The target is small ribosomal subunit protein uS15c.

Target sequence: MIKNLSVRPSLIPREQRGSVESQVCYLTGRIKRLTEHLDLHGRDYSSQRGLWKIVGKRKRLLIYLFKKDRLRYKSLIGQLDMRGPR

Starting binder sequence: QKPFYIILFDFLDDVFDEAIEKVEDEELKKKLTKIFFKFQEELEEFAFKYGSDPEEFFSYFLKIAKQYSKNNEFLKKVLEKVREKFKKEFNQ

Backbone model:
């Protein structure tokens, strides 16, 4: 049961600086799992739409962090090794 | 203080998902979803490059919404509903 989605990471500002990083890490894990699923089951529209949604949510959090605190952004990007082709 | 563009993207996703559930043609559903994703990518790039000013961002949203709504009745309805939700949210 998903009990507290009324407190969405993308809709409510976090009071603590670390909450953006935690959300990005969580979404990164989900993206990896969904990407692996779609490599095996490429015709699953629902999973493909879901992947695009969470990729977008992560990107928006990263844009927010980039504008708010450049050092935290650089640290997070390095930690997640997101320097790849895109 | 959360960026208003994040609110707009959440409205975009919610309204699109509600509308696309009603599309029975799987090929049309995939096509519309690709176009919608491209629309969202354009907004994300603008937010990244420019986007601290709510008025500038909203003006850009209206501009490309008009472009993507041209000859696309489905997206026109989605984007009009998002515009309505956004106006309602910011009347507080």
């Amino acid at each position: 049961m998903i009990k507290n989605l009324s407190v969405r990471p993308s809709l409510i500002p976090r009071e603590q600086r670390g909450s953006v990083e935690s959300q990005v890490c969580y979404l990164t894990g989900r993206i990896k799992r969904l990407t692996e699923h779609l490599d095996l089951h490429g015709r699953d529209y629902s999973s493909q739409r879901g992947l695009w949604k969470i990729v977008g949510k992560r990107k928006r959090l990263l844009i927010y962090l980039f504008k708010k605190d450049r050092l935290r952004y650089k640290s997070l990007i390095g930690q997640l090794d997101m320097r790849g082709p895109r | 203080q959360k960026p208003f563009y994040i609110i707009l993207f959440d409205f975009l996703d919610d309204v699109f998902d509600e509308a696309i559930e009603k599309v029975e043609d799987e090929e049309l559903k995939k096509k519309l979803t690709k176009i919608f994703f491209k629309f969202q990518e354009e907004l994300e790039e603008f937010a990244f490059k420019y986007g601290s000013d709510p008025e500038e961002f909203f003006s850009y949203f209206l501009k490309i919404a008009k472009q993507y709504s041209k000859n696309n009745e489905f997206l026109k309805k989605v984007l009009e509903k998002v515009r309505e939700k956004f106006k309602k949210e910011f009347n507080q």

Every structure and binding outcome here comes from prediction, and nothing has been measured.

## Candidate 1

The binder takes tryptophan in place of Lys2, histidine in place of Asp10 and aspartate in place of Tyr50. Lys2 has no lasting contact, Asp10 forms a salt bridge with the target's Lys57, and Tyr50 grazes the target's Lys67.

The result is a large predicted loss, with no reliable placement on the target. Histidine lacks the negative charge that suits Lys57, though the other edits may share the blame.

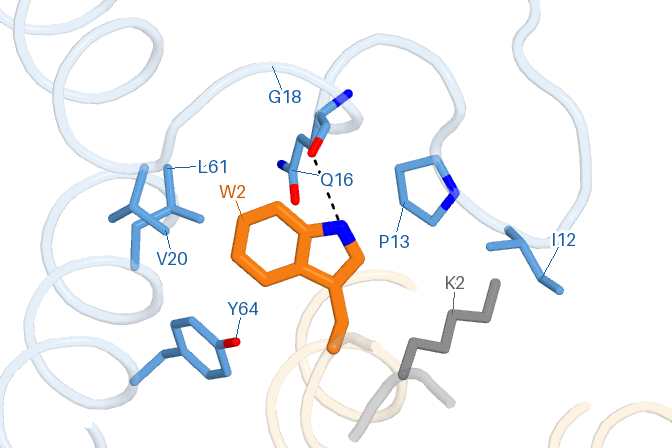
Tryptophan in place of Lys2 near the target's Pro13, Leu61 and Tyr64, with the old side chain gray, the new one orange and target residues blue. These views use one predicted model apiece and draw its polar contacts as dashes; only those that persist from model to model count as bonds in the text.

## Candidate 2

Asparagine goes in place of Asp13, alanine in place of Phe37 and lysine in place of Glu44. Asp13, in the binder's first helix, pairs with the target's Arg49 and Arg60 and rests against its Lys53. In the second helix, Phe37 meets the target's Trp52, and Glu44 pairs with its Lys59 and Arg60.

This candidate is predicted to bind far worse, and its position is uncertain. Removing acids and adding a lysine opposite such a basic surface is a likely cause.

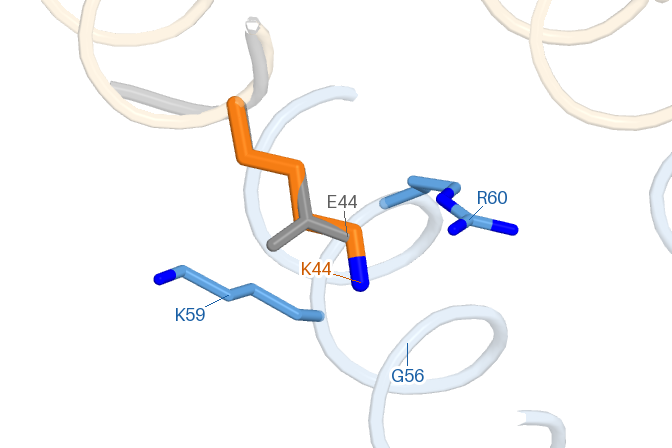
Lysine in place of Glu44, overlaid on the parent's pose beside the target's Lys59 and Arg60.

## Candidate 3

The edits are serine in place of Gln1, proline in place of Lys2 and aspartate in place of Glu45. The binder's first two residues make no regular contact, and its Glu45 brushes the target's Lys59.

Predicted binding is essentially unchanged, so the parent sequence stays. Asp45 forms a salt bridge with the target's Lys59, but the binder shifts and its Asp10 loses the bridge to Lys57. These effects may cancel.

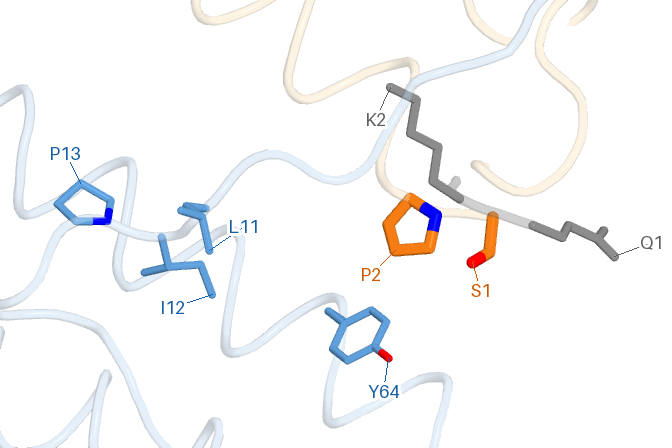
Serine in place of Gln1 and proline in place of Lys2, with the target's Leu11, Ile12, Pro13 and Tyr64.

## Candidate 4

The binder receives phenylalanine in place of Lys31, histidine in place of Phe37 and lysine in place of Arg83. Only Phe37 engages the target, lying against Trp52.

A predicted gain makes this the parent sequence, with all three edits carried forward. None of the new side chains touches the target consistently, so the contacts do not explain the improvement.

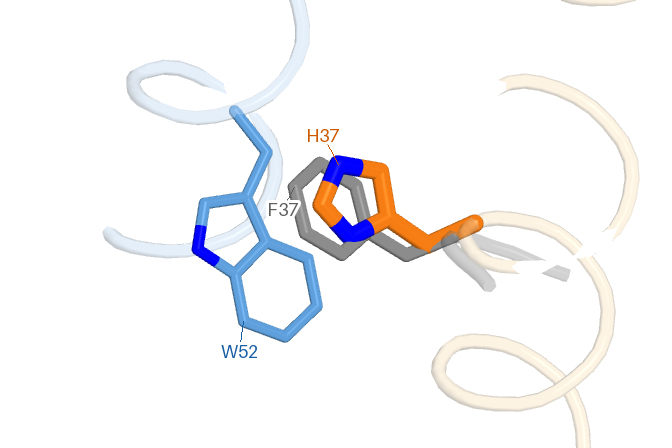
Histidine in place of Phe37, shown with the target's Trp52.

## Candidate 5

Both edits lie in the binder's second helix: isoleucine in place of Thr33 and threonine in place of Glu44. Thr33 touches and hydrogen-bonds to the target's Tyr45, while Glu44 forms salt bridges with its Lys59 and Arg60.

The pair is predicted to bind better and joins the parent sequence. Ile33 nestles against the target's Arg49 and Trp52. Thr44 stays against Lys59 and Arg60, hydrogen-bonding to the latter. Elsewhere, binder Tyr5 bonds to the backbone of Arg60, binder Lys34 reaches Trp52, and binder Phe36 meets Arg49. A closer fit may outweigh the lost salt bridges, though neither edit is tested alone.

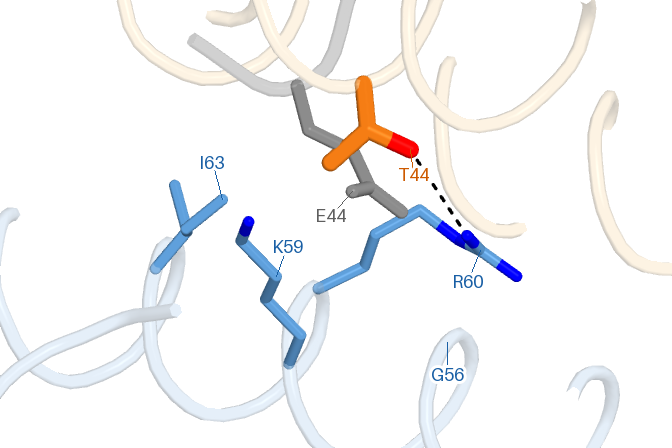
Threonine in place of Glu44, with the target's Lys59, Arg60 and Ile63.

## Candidate 6

Here the binder has asparagine in place of Asp13, glutamate in place of Phe48 and alanine in place of Asn72. Asp13 pairs with the target's Arg49 and Lys57 and touches its Lys53. Phe48 lies against the target's Ile63, with a backbone hydrogen bond to Lys67. Asn72 makes no lasting contact.

The predicted loss is large. Glu48 keeps the old contacts, but Asn13 offers a hydrogen bond to Arg49 instead of salt bridges. Binder Ile33 also leaves Arg49, and binder Lys34 leaves Trp52. The missing charge at position 13 is the likeliest cause.

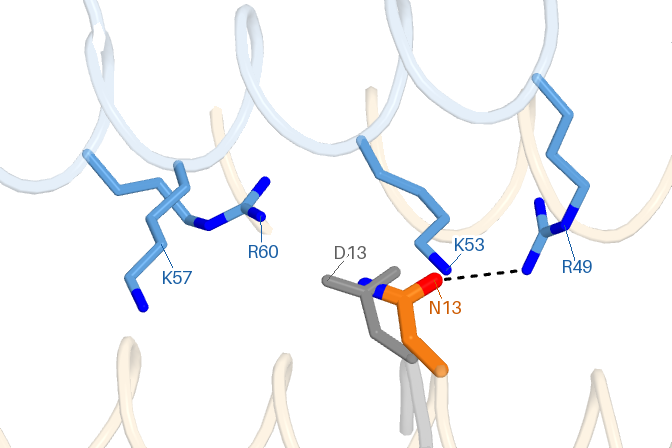
Asparagine in place of Asp13, among the target's Arg49, Lys53, Lys57 and Arg60.

## Candidate 7

Valine in place of Ile6 accompanies asparagine in place of Asp13 and glutamate in place of Phe48. Binder Ile6 fits against the target's Arg60 and Leu61, Asp13 pairs with its Arg49 and Lys57, and Phe48 covers its Ile63.

Binding is again predicted to be far worse, now without a dependable pose. Valine is one carbon smaller and may loosen the first helix's fit, compounding the loss of the acid.

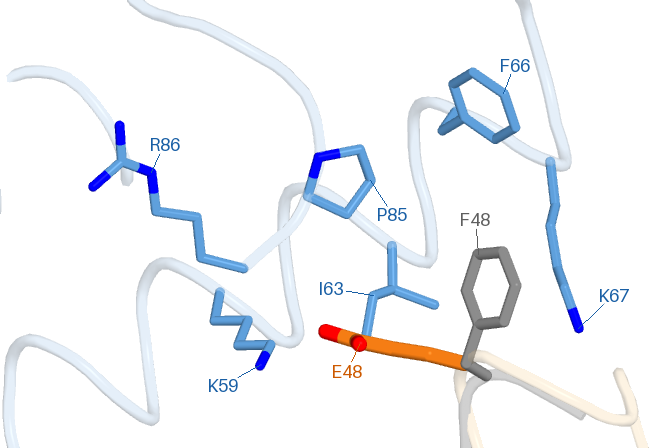
Glutamate in place of Phe48, overlaid on the parent's pose near the target's Ile63, Phe66 and Lys67.

## Candidate 8

The edits are methionine in place of Phe16, aspartate in place of Phe36 and aspartate in place of Gln40. Both binder phenylalanines lie against the target's Arg49, which Gln40 only skims.

A large predicted loss follows, and no convincing complex emerges. Aromatic rings can cradle arginine's flat guanidinium group and its hydrocarbon stem, and added negative charge apparently cannot replace that support.

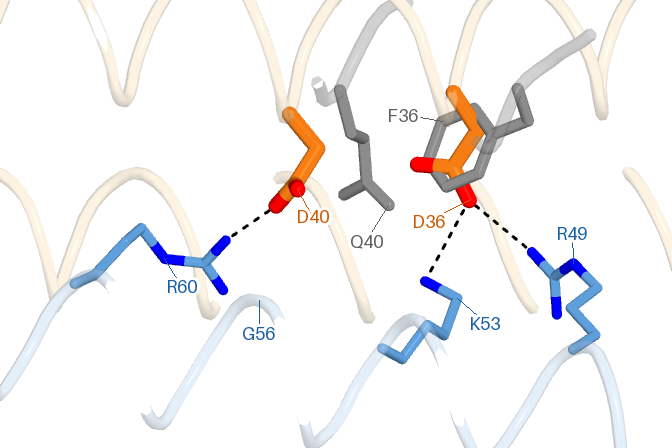
Aspartates in place of Phe36 and Gln40, with the target's Arg49, Lys53 and Arg60.

## Candidate 9

The binder takes valine in place of Ile6 and tyrosine in place of Phe36. Ile6 contacts the target's Arg60 and Leu61, and Phe36 contacts its Arg49.

Although both edits are conservative, the candidate is predicted to bind far worse and has no trustworthy placement. Valine may leave a gap, or tyrosine's hydroxyl may fit poorly; the effects cannot be separated.

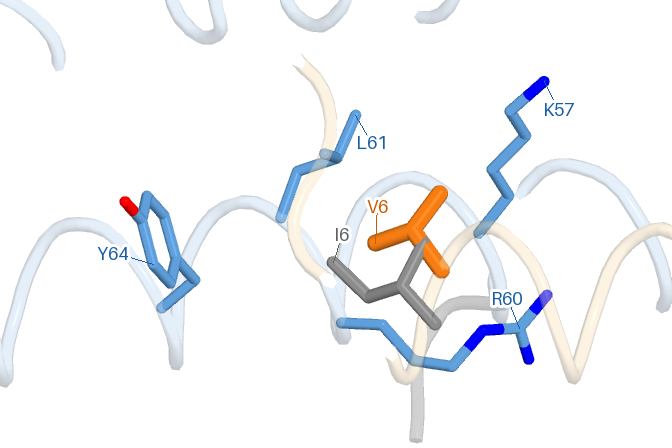
Valine in place of Ile6, beside the target's Lys57, Arg60, Leu61 and Tyr64.

## Candidate 10

Methionine goes in place of Lys2, alanine in place of Asp17 and arginine in place of Ile33. Binder Lys2 has no regular partner, Asp17 pairs with the target's Arg49 and Lys53, and Ile33 sits against its Arg49 and Trp52.

The candidate shows a large predicted loss, with its pose unresolved. Arg49 would lose an acidic partner and gain a positive neighbour, which probably disfavors the complex.

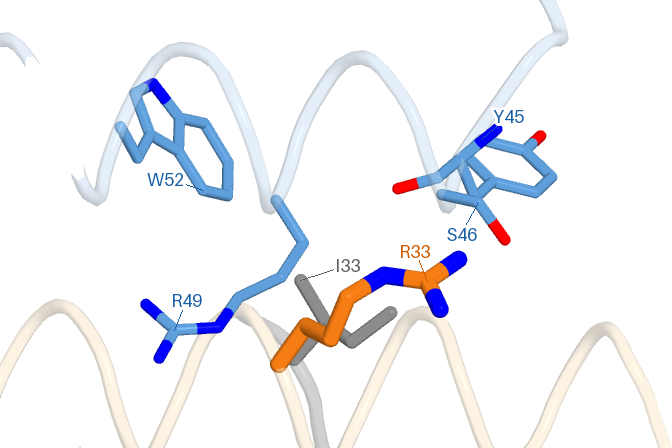
Arginine in place of Ile33, overlaid on the parent's pose by the target's Tyr45, Arg49 and Trp52.

## Candidate 11

This binder has glycine in place of Asp13, leucine in place of Phe48 and threonine in place of Ser52. Asp13 bridges to the target's Arg49 and Lys57, Phe48 contacts its Ile63 and Lys67, and Ser52 sits in a loop just within reach of Lys67.

Far worse binding is predicted, and the binder finds no clear position. Glycine removes the charge and tends to destabilize helices, making it the leading suspect.

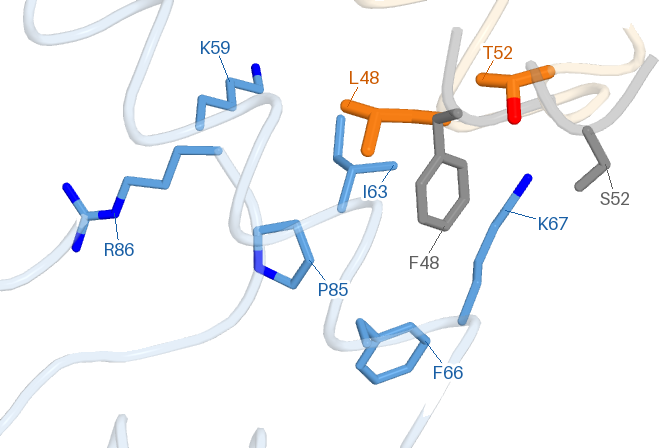
Leucine in place of Phe48 and threonine in place of Ser52, overlaid on the parent's pose near the target's Ile63, Phe66 and Lys67.

## Candidate 12

The edits are methionine in place of Gln1, arginine in place of Asp13 and asparagine in place of Lys30. Binder Gln1 grazes the target's Tyr64, Asp13 pairs with its Arg49 and Lys57, and Lys30 touches and hydrogen-bonds to its Tyr45.

This brings a large predicted loss and no credible pose. Arg13 would face a cluster of positive target side chains, so repulsion is a plausible reason.

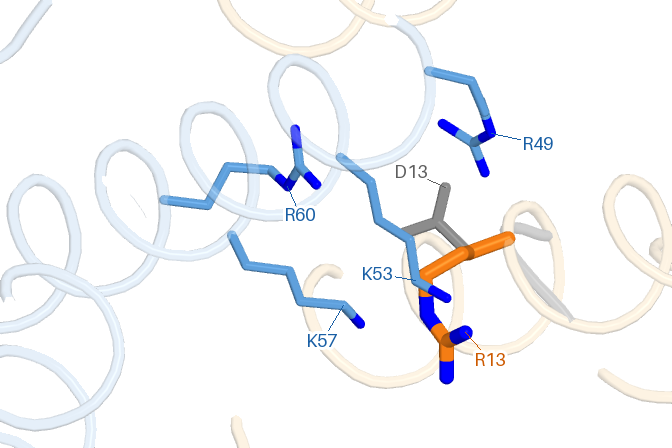
Arginine in place of Asp13, overlaid on the parent's pose among the target's Arg49, Lys53, Lys57 and Arg60.

## Candidate 13

The binder receives aspartate in place of Gln1, leucine in place of Lys30 and leucine in place of Phe36. These lie, respectively, at the edge of the target's Tyr64, hydrogen-bonded to its Tyr45, and against its Arg49.

It is predicted to bind far worse. Asp1 makes a backbone hydrogen bond with the target's Tyr64, and binder Glu41 gains a salt bridge to Lys59. However, Leu30 touches Tyr45 without a hydrogen bond, and Leu36 hardly reaches Arg49. Every replacement of Phe36 so far accompanies a predicted loss, suggesting that its plain aromatic ring matters.

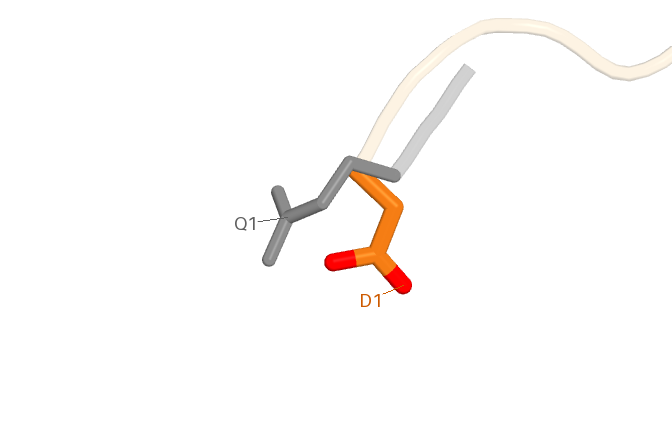
Aspartate in place of Gln1, with no target residue close enough to be drawn.

## Candidate 14

Glutamate goes in place of Phe48, serine in place of Gly51 and lysine in place of Ser59. Binder Phe48 contacts the target's Ile63 and makes a backbone hydrogen bond with Lys67. Gly51 brushes that lysine, while Ser59, in the third helix, has no lasting contact.

The outcome is a predicted gain, and all three edits enter the parent sequence. Glu48 still touches Ile63 but drops the backbone bond, and binder Ser52 now hydrogen-bonds to Lys67. Neither Ser51 nor the binder's new Lys59 engages the target consistently. A rearranged loop or added acidity near Lys67 may help. Glu48's presence here also points toward Asn13 as the common problem in candidates 6 and 7.

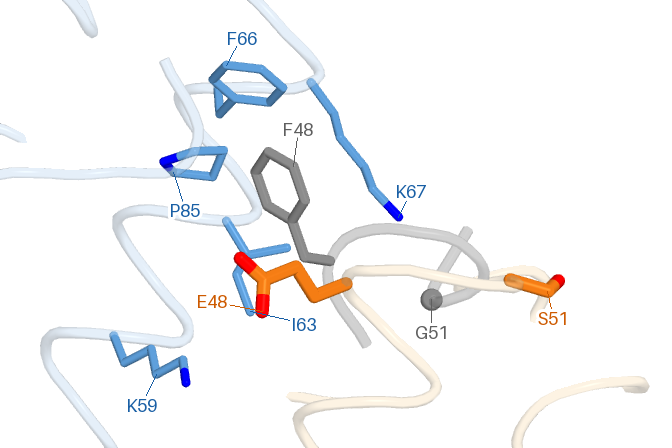
Glutamate in place of Phe48 and serine in place of Gly51, near the target's Ile63, Phe66 and Lys67.

## Candidate 15

The edits are asparagine in place of Asp13 and arginine in place of Lys38. Binder Asp13 now pairs with the target's Arg49, Lys57 and Arg60 and touches Lys53, whereas Lys38 has no regular contact.

The predicted loss is large, and the placement is unreliable. Since the edit at 38 preserves charge and alters no known contact, this is the clearest sign that position 13 needs its acid.

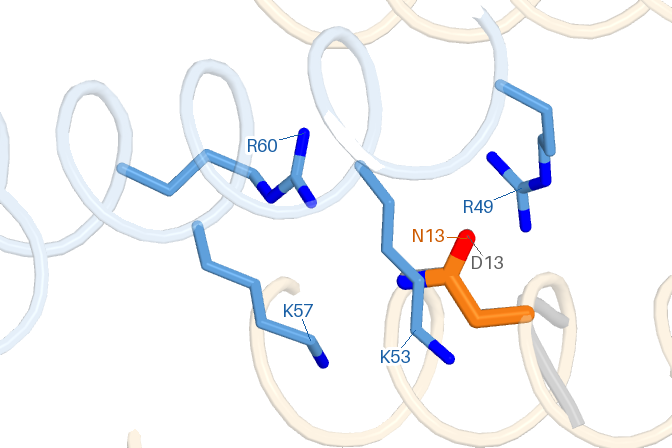
Asparagine in place of Asp13, overlaid on the parent's pose with the target's Arg49, Lys53, Lys57 and Arg60.

## Candidate 16

The binder takes asparagine in place of Asp13, aspartate in place of Gln40 and glutamine in place of Tyr60. Asp13 bridges the target's Arg49, Lys57 and Arg60, Gln40 hydrogen-bonds to its Arg49, and Tyr60 makes no lasting contact.

This candidate is predicted to bind worse, so the parent sequence stays. Asn13 hydrogen-bonds to the target's Arg49 and touches Lys53, while binder Ser52 loses its bond to Lys67. Asp40 forms a salt bridge with Arg60, which may partly offset the missing charge and explain the milder decline.

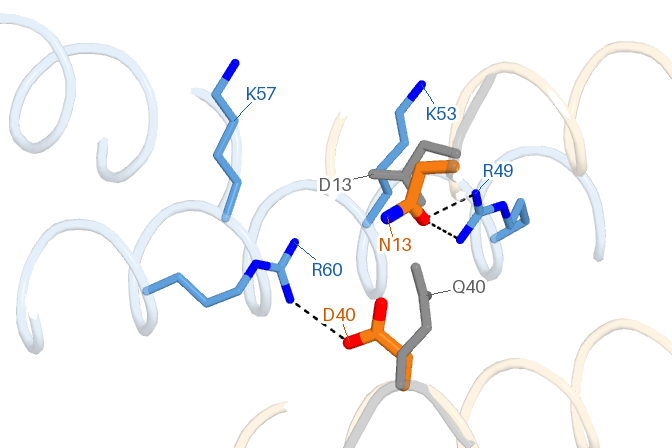
Asparagine in place of Asp13 and aspartate in place of Gln40, with the target's Arg49, Lys53, Lys57 and Arg60.

## The final design

Candidate 14 is the best overall, combining its own edits with those of candidates 4 and 5. It is predicted to bind far better than the starting binder, and its modelled interface is confident.

Final binder sequence: QKPFYIILFDFLDDVFDEAIEKVEDEELKKFLIKIFHKFQEELTEFAEKYSSDPEEFFKYFLKIAKQYSKNNEFLKKVLEKVKEKFKKEFNQ

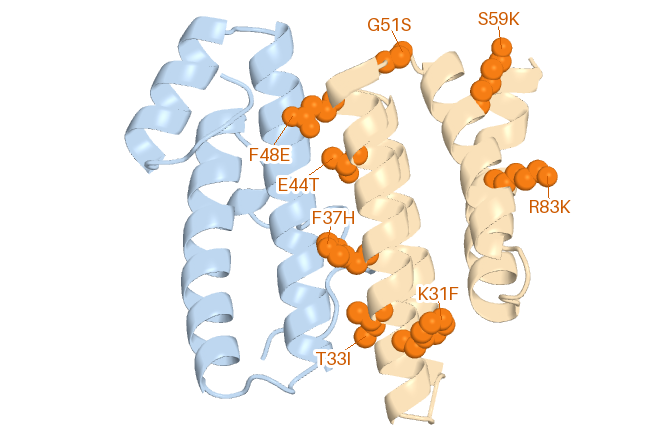
The final complex, with the target pale blue, the binder pale orange and side chains that differ from the start as orange spheres.

## What the target wants

The predictions favor acids along the binder's first helix, where Asp10, Asp13 and Asp17 meet the target's Arg49, Lys53, Lys57 and Arg60. Asp13 has the strongest support, since every candidate replacing it is predicted to bind worse.

They also favor close nonpolar contact around those charges: binder Ile6 against the target's Arg60 and Leu61, Phe9 against Arg60, Phe16 and Phe36 against Arg49, and Ile33 against Tyr45, Arg49 and Trp52. Further along, small polar side chains fit, with binder Thr44 bonding to the target's Arg60 and Ser52 to its Lys67. Binder positions 37 and 48 can do without phenylalanine.

The predictions argue against neutralizing the first helix's acids, placing positive side chains at binder positions 13, 33 or 44, shortening Ile6 or replacing Phe36. Because all edits come in groups, each of these single-position preferences remains an inference.